# Reshaping a minibinder against an acyl dehydratase

Let's begin on the surface our binder covers: the exposed edge of a β-sheet, with a largely nonpolar patch beside it and basic side chains along the rim. It belongs to an acyl dehydratase from Actinomycetes.

Here is the target: MSDSLPTPGIGVFTRTLYFEDVPLQQVFTTSGRTITEADVTSFAGLSGDYNMLHVDEDFASKTAFGGRIAHGLLILSIASGLTTRLPVLTALQPSLLGMTSVTCQWPSPTKIGDTLRVDLTFESAKLTRSGSRGIVTERRVARAQDGRIVLDSHWDLLVARRPENLT

And here is our starting minibinder, 74 residues long: SDFKAMTPAEKIAALMARQRLRIKNGNGDIVQDEPAPDFDFFLGPALNLDPAALSKLLDEISEDFDEIEADRDR

This is the structural model for those sequences.
Amino acid sequence: MSDSLPTPGIGVFTRTLYFEDVPLQQVFTTSGRTITEADVTSFAGLSGDYNMLHVDEDFASKTAFGGRIAHGLLILSIASGLTTRLPVLTALQPSLLGMTSVTCQWPSPTKIGDTLRVDLTFESAKLTRSGSRGIVTERRVARAQDGRIVLDSHWDLLVARRPENLT
Amino acid sequence: SDFKAMTPAEKIAALMARQRLRIKNGNGDIVQDEPAPDFDFFLGPALNLDPAALSKLLDEISEDFDEIEADRDR
Repeated sequence: MSDSLPTPGIGVFTRTLYFEDVPLQQVFTTSGRTITEADVTSFAGLSGDYNMLHVDEDFASKTAFGGRIAHGLLILSIASGLTTRLPVLTALQPSLLGMTSVTCQWPSPTKIGDTLRVDLTFESAKLTRSGSRGIVTERRVARAQDGRIVLDSHWDLLVARRPENLT
Repeated sequence: SDFKAMTPAEKIAALMARQRLRIKNGNGDIVQDEPAPDFDFFLGPALNLDPAALSKLLDEISEDFDEIEADRDR
């Protein structure tokens, strides 16, 4: 009788996602965020990282970068912030026990004026040896408007199982 | 030194110190591997546990960290 299944998408993530519910291989894309001079200047002050590549336009313009570049850690921070607005992560948060590691590389520099979007994919999910929890690995890729990958990261998460699967 | 003998607060701090920020170069080699205590350690499912149950869960999570770290190093 009921052959009308909910269409995946809007509204699908209004309830808690547990380890068993993690949507593998589906790509979730954030809104865009333009990187400004104020971002870079403020992060230099916040972090104490005043490397000439971030703060000295005369120096940076003479390098192969052709101008100041954003701090890698600033880009990681902004990318993380963008993903917090994804409904899938909001639905997963009540089951999240913690992050164990983030592994990062920055294949291309980010310039002031670049607009970033993050693609998030749940690449793998496996039970711990005890079977009591799940290990989920997310890939988060930040891309600039011209397609450059400015951050490629893997996030390892411990996630609770659905209560009925626990003994 | 003995994780199981720690208070829940001490166990949480020890586990937060085990969180890693790892940085790869263009060849895929890890060139930086640092503690990342600024990452959230949510414990969302554990918010309503009494201290003994929380302590037991933290012991189990410590074993999960051991498993993850061993797999990472292979």

The binder's first strand pairs with target residues T100 to C104, a long loop follows the target around L96, and the second helix lies across the target's I135 and L158. Every structure and outcome we'll discuss is a model's prediction, plausible but untested by experiment. Each trial mutates the best design so far, which I'll call the incumbent.

## Trial 1: I68M

I68M, in the second helix, likely gives a better binder than the starting design. Isoleucine rests against the target's T100 and I135. Methionine keeps both and also reaches D156, L157 and L158, so its longer, flexible chain seems to fill this patch more fully. Although binder D71 loses its salt bridge to target R129, we carry M68 forward.

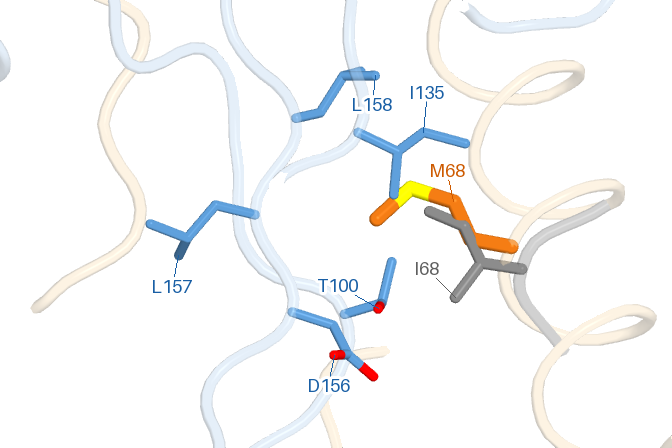
I68M, with the old side chain in gray, the new one in orange, and target residues T100, I135, D156, L157 and L158 in blue. The close-ups each come from a single predicted structure, whose polar contacts are dashed; the text follows the consensus of the predictions, so the two can differ.

## Trial 2: M68G

All told, the M68G variant is predicted to bind far more weakly than the incumbent. With no side chain, glycine only grazes the target's I135 and D156, and binder F65 loses touch with target L158. We have probably hollowed out the interface, so methionine stays.

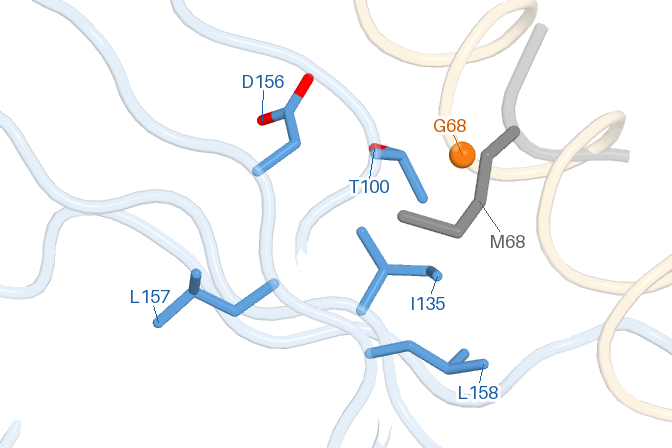
M68G beside target T100, I135, D156, L157 and L158.

## Trial 3: F41I/F65M

After F41I/F65M, we expect the binder to hold on more loosely than the incumbent does. In the loop, isoleucine meets target G98 just as phenylalanine does. On the helix, methionine keeps target T100 but gives up L158. That loss could be the cause, though we can't separate the two mutations. Neither is kept.

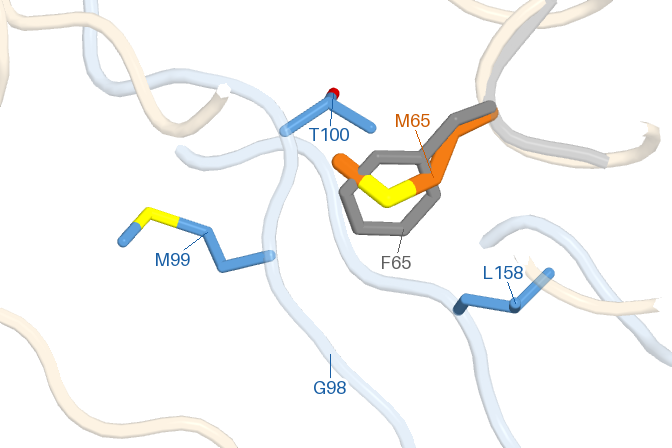
F65M beside target G98, M99, T100 and L158.

## Trial 4: N48S

For N48S, the model reports essentially unaltered binding. Neither asparagine nor serine makes lasting contact with the target from this loop position, which may explain the indifference. Binder F65 picks up target G98, but the incumbent stands.

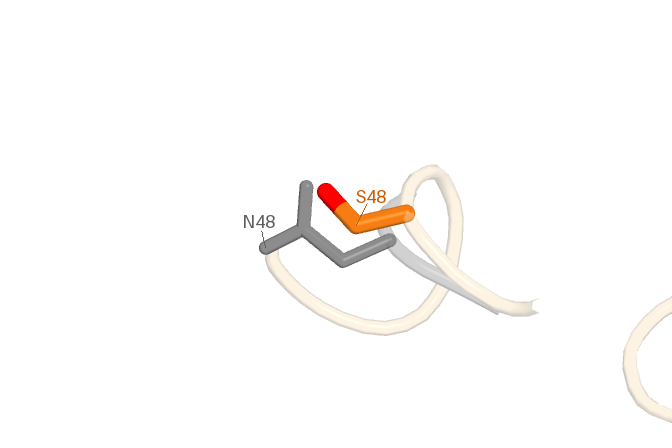
N48S, with no target residue near enough to draw.

## Trial 5: F65Y

F65Y likely leaves the binder on par with the incumbent. Tyrosine preserves the ring's contacts with target T100 and L158, adds G98, and hydrogen-bonds to the backbone of M99. Why no gain? Perhaps the new bond only repays the cost of taking a hydroxyl out of water. We stay with phenylalanine.

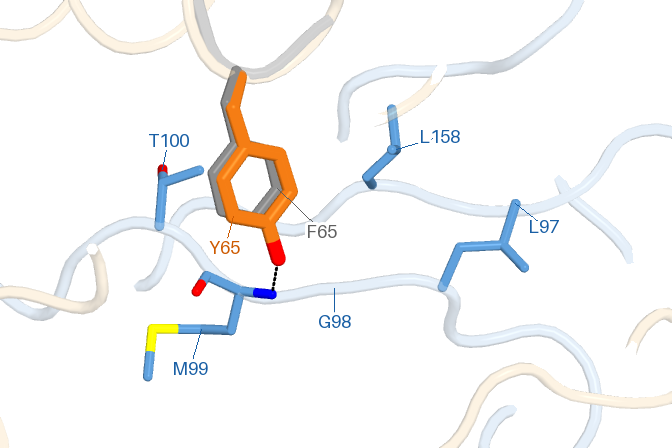
F65Y beside target L97, G98, M99, T100 and L158.

## Trial 6: R20K/M68G

Taken together, R20K/M68G binds much more weakly in the model. Lysine retains the strand's backbone hydrogen bonds to target T100 and V102 and its contact with S101. Glycine trades methionine's broad packing for a backbone hydrogen bond to target T100. Since M68G alone is so damaging, it probably explains this result too. We keep neither mutation.

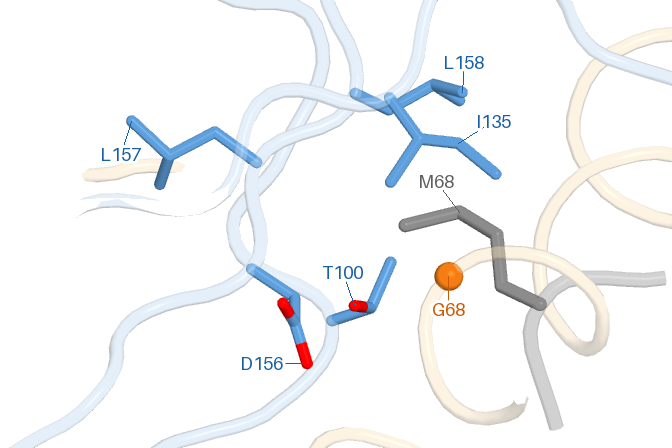
M68G, from R20K/M68G, beside target T100, I135 and D156 to L158.

## Trial 7: P45D

After P45D, the binder is predicted to grip more tightly than the incumbent. Proline in this loop leans on the target's P94, S95 and L97. Aspartate stays against P94 and forms a backbone-to-backbone hydrogen bond with it. Proline has no amide hydrogen to donate, so the benefit may owe more to backbone than to charge. Binder L21, F41 and F42 gain contacts too, and D45 joins the incumbent.

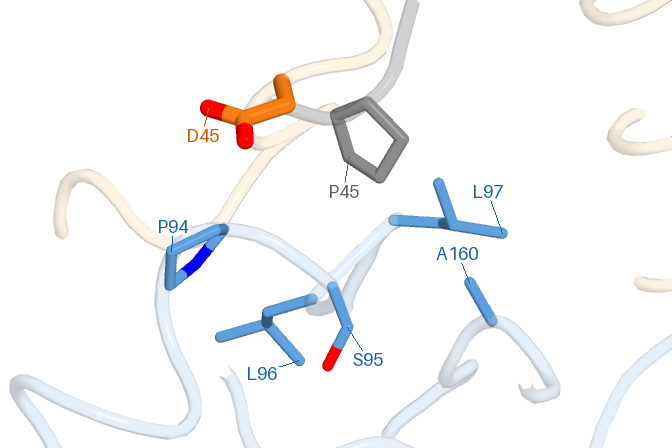
P45D beside target P94, S95, L96, L97 and A160.

## Trial 8: F42I

The computed result for F42I is about the same binding. This loop side chain shifts from the target's L97 and G98 to Q93 and L96. Meanwhile, binder F41 leaves target L96, and binder L43 loses its backbone bond to target L97. Gains and losses apparently balance, and F42 remains.

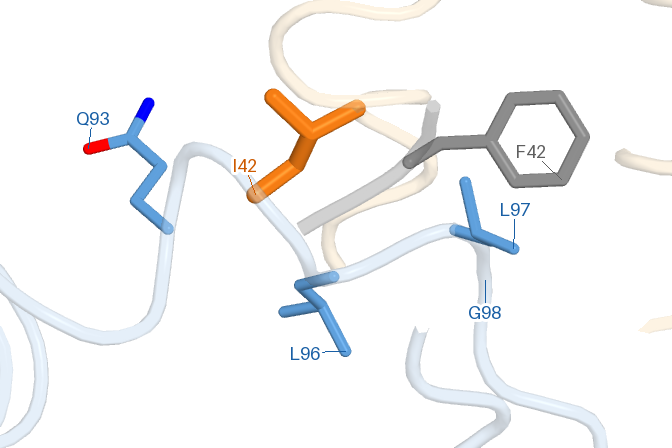
F42I beside target Q93, L96, L97 and G98.

## Trial 9: E34A/D71I

With E34A/D71I, we likely have a better binder than the incumbent. Position 34, on the second strand, has no persistent target contact before or after. On the second helix, D71 surrenders a salt bridge to target K126, and isoleucine merely brushes K126 and I135. These contacts don't explain the improvement, and neither mutation can claim it alone. Both go forward.

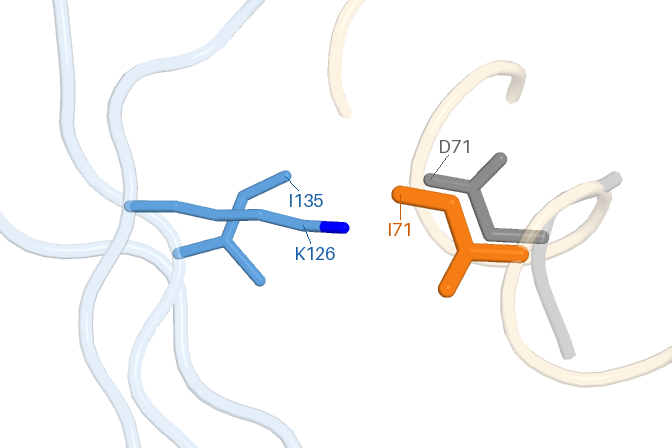
D71I beside target K126 and I135.

## Trial 10: E67M

Overall, the E67M variant is expected to bind far more weakly. From the second helix, glutamate lies against the target's T128 and R129 and hydrogen-bonds to the R129 backbone. Methionine keeps that packing and even adds target I135, but the hydrogen bond disappears. The polar anchor appears to be worth more, so E67 stays.

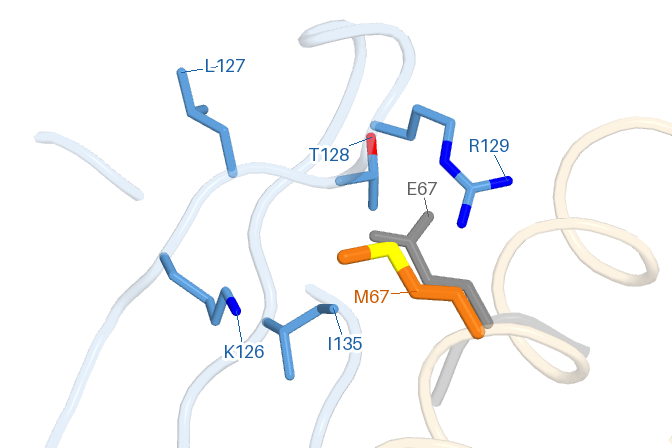
E67M beside target K126, L127, T128, R129 and I135.

## Trial 11: M68L

After M68L, the modelled hold on the target is far looser than the incumbent's. Leucine touches the target's T100 and I135 but misses D156, L157 and L158, much like the original isoleucine. Being hydrophobic seems insufficient here without methionine's unbranched reach. We retain M68.

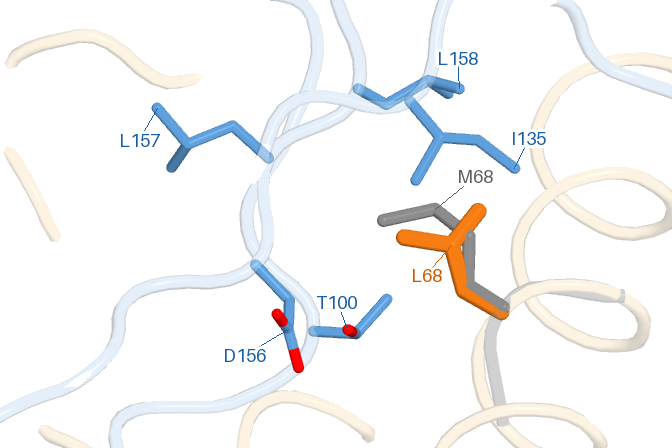
M68L beside target T100, I135, D156, L157 and L158.

## Trial 12: R18E

For R18E, the model predicts severely impaired binding. Either residue only skims target T100 from the first helix, so direct contacts offer little explanation. Elsewhere, binder D45 stops packing against target P94, while binder N25 and F41 gain contacts. Reversing the charge may have longer-range effects, but that is conjecture. R18 stays.

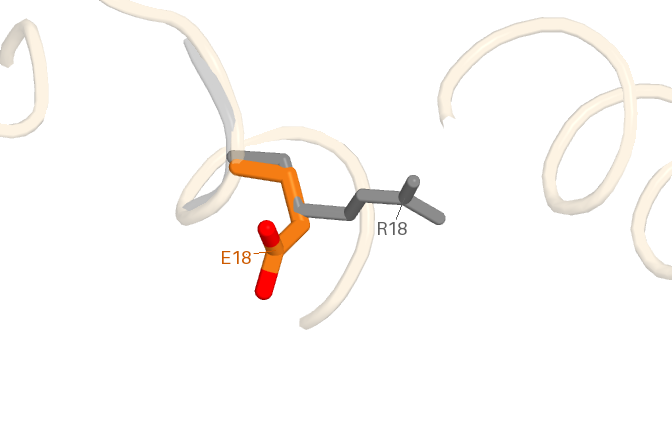
R18E, with no target residue close enough to show.

## Trial 13: D64H

D64H likely makes a far poorer binder than the incumbent. On the second helix, histidine still nestles against the target's T128, R133 and L158, but aspartate's salt bridge to R133 is gone. A mostly neutral ring is presumably a poor substitute for a carboxylate beside arginine. We keep D64.

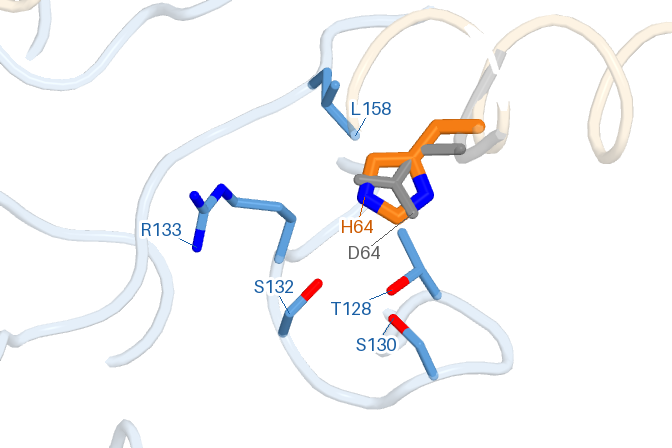
D64H beside target T128, S130, S132, R133 and L158.

## Trial 14: R18K/I71Y

On balance, the R18K/I71Y variant is computed to bind more weakly. Lysine preserves the positive charge and the faint contact with target T100. Tyrosine settles against target K126 but loses isoleucine's light touch on I135. Nothing here clearly identifies the cause, and both mutations are dropped.

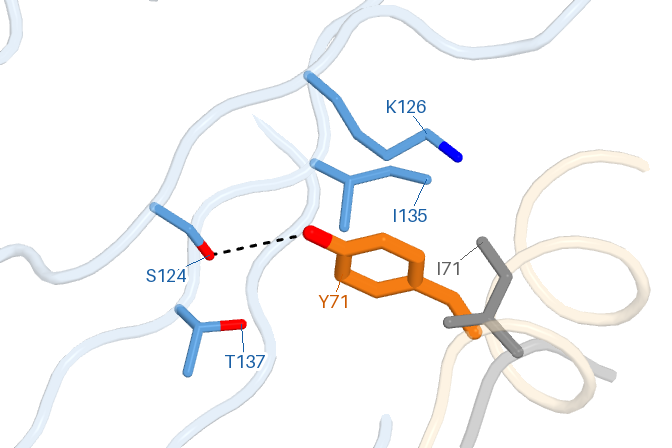
I71Y beside target S124, K126, I135 and T137.

## Trial 15: E67Y

After E67Y, the predicted grip is looser than the incumbent's. Tyrosine, like methionine, covers the target's T128, R129 and I135 without hydrogen-bonding to the R129 backbone. The penalty is smaller, but both replacements suggest that extra packing cannot make up for glutamate's bond or charge. E67 remains.

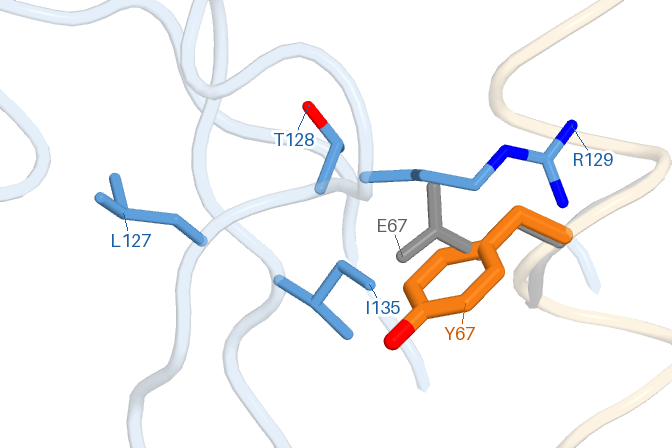
E67Y beside target L127, T128, R129 and I135.

## Trial 16: L21N

The model's verdict on L21N is greatly impaired binding. From the first strand, leucine lightly touches a nonpolar cluster, the target's L73, L76, V102 and C104. Asparagine contacts only V102. Putting a polar amide in such oily surroundings is probably costly, despite new hydrogen bonds from binder Q19 and N25. Leucine stays.

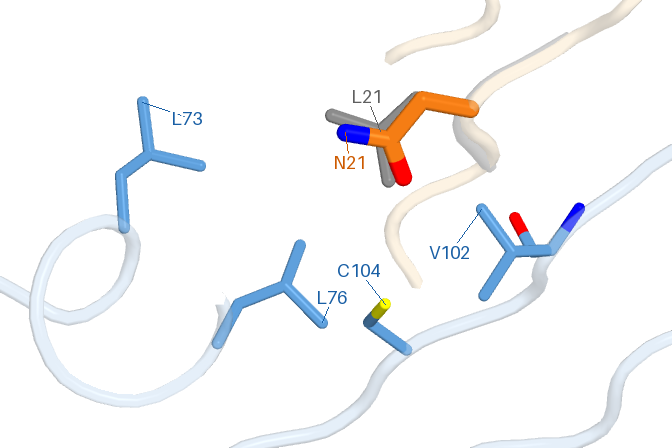
L21N beside target L73, L76, V102 and C104.

## Trial 17: I30L/E60D

I30L/E60D is likely an even match for the incumbent. Loop position 30 loses a marginal contact with target T103. On the second helix, the shorter aspartate hardly reaches target R133, and the salt bridge lapses. New hydrogen bonds from binder R22 and N25 to target T103 and Q105 may compensate. The incumbent is unchanged.

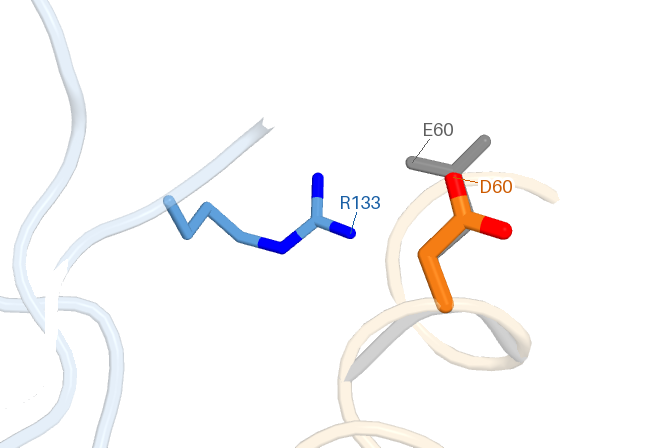
E60D beside target R133.

## E34A/P45D/I68M/D71I together

Our best design overall carries I68M, P45D and the E34A/D71I pair. It is predicted to bind far better than the start, and the model is confident about its interface.

Here is its sequence: SDFKAMTPAEKIAALMARQRLRIKNGNGDIVQDAPAPDFDFFLGDALNLDPAALSKLLDEISEDFDEMEAIRDR

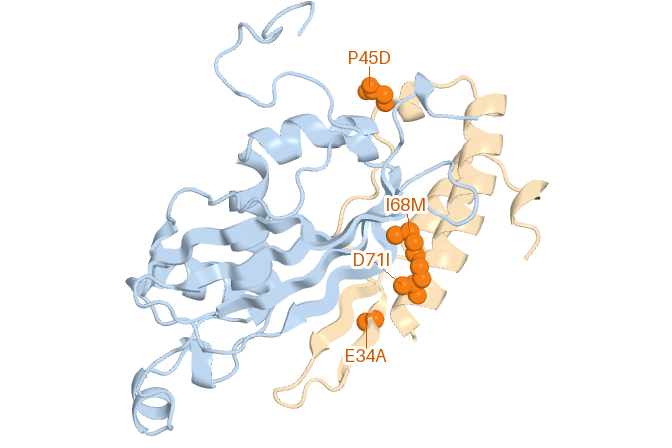
The whole final complex, with the target pale blue, the binder pale orange, and the side chains changed by E34A/P45D/I68M/D71I as orange spheres.

So what does this target want? The predictions favor backbone pairing along its sheet edge, supplied by binder R20, R22 and K24, with nonpolar L21, I23 and F39 alongside. In the binder's loop, they favor backbone bonds from L43 and G44 to target L96, and a residue at 45 that can bond to target P94.

On the binder's second helix, they favor methionine's long, flexible chain at 68 and accept either phenylalanine or tyrosine at 65. Facing the basic rim, they favor acidic side chains: binder D64 for target R133, and binder E67 for the backbone of target R129. The salt bridge from binder E60 looks more negotiable.

The binder changes they warn against are a shorter or branched side chain at 68, a polar one at 21, a charge reversal at 18, and giving up the carboxylate at 64 or 67 for extra bulk.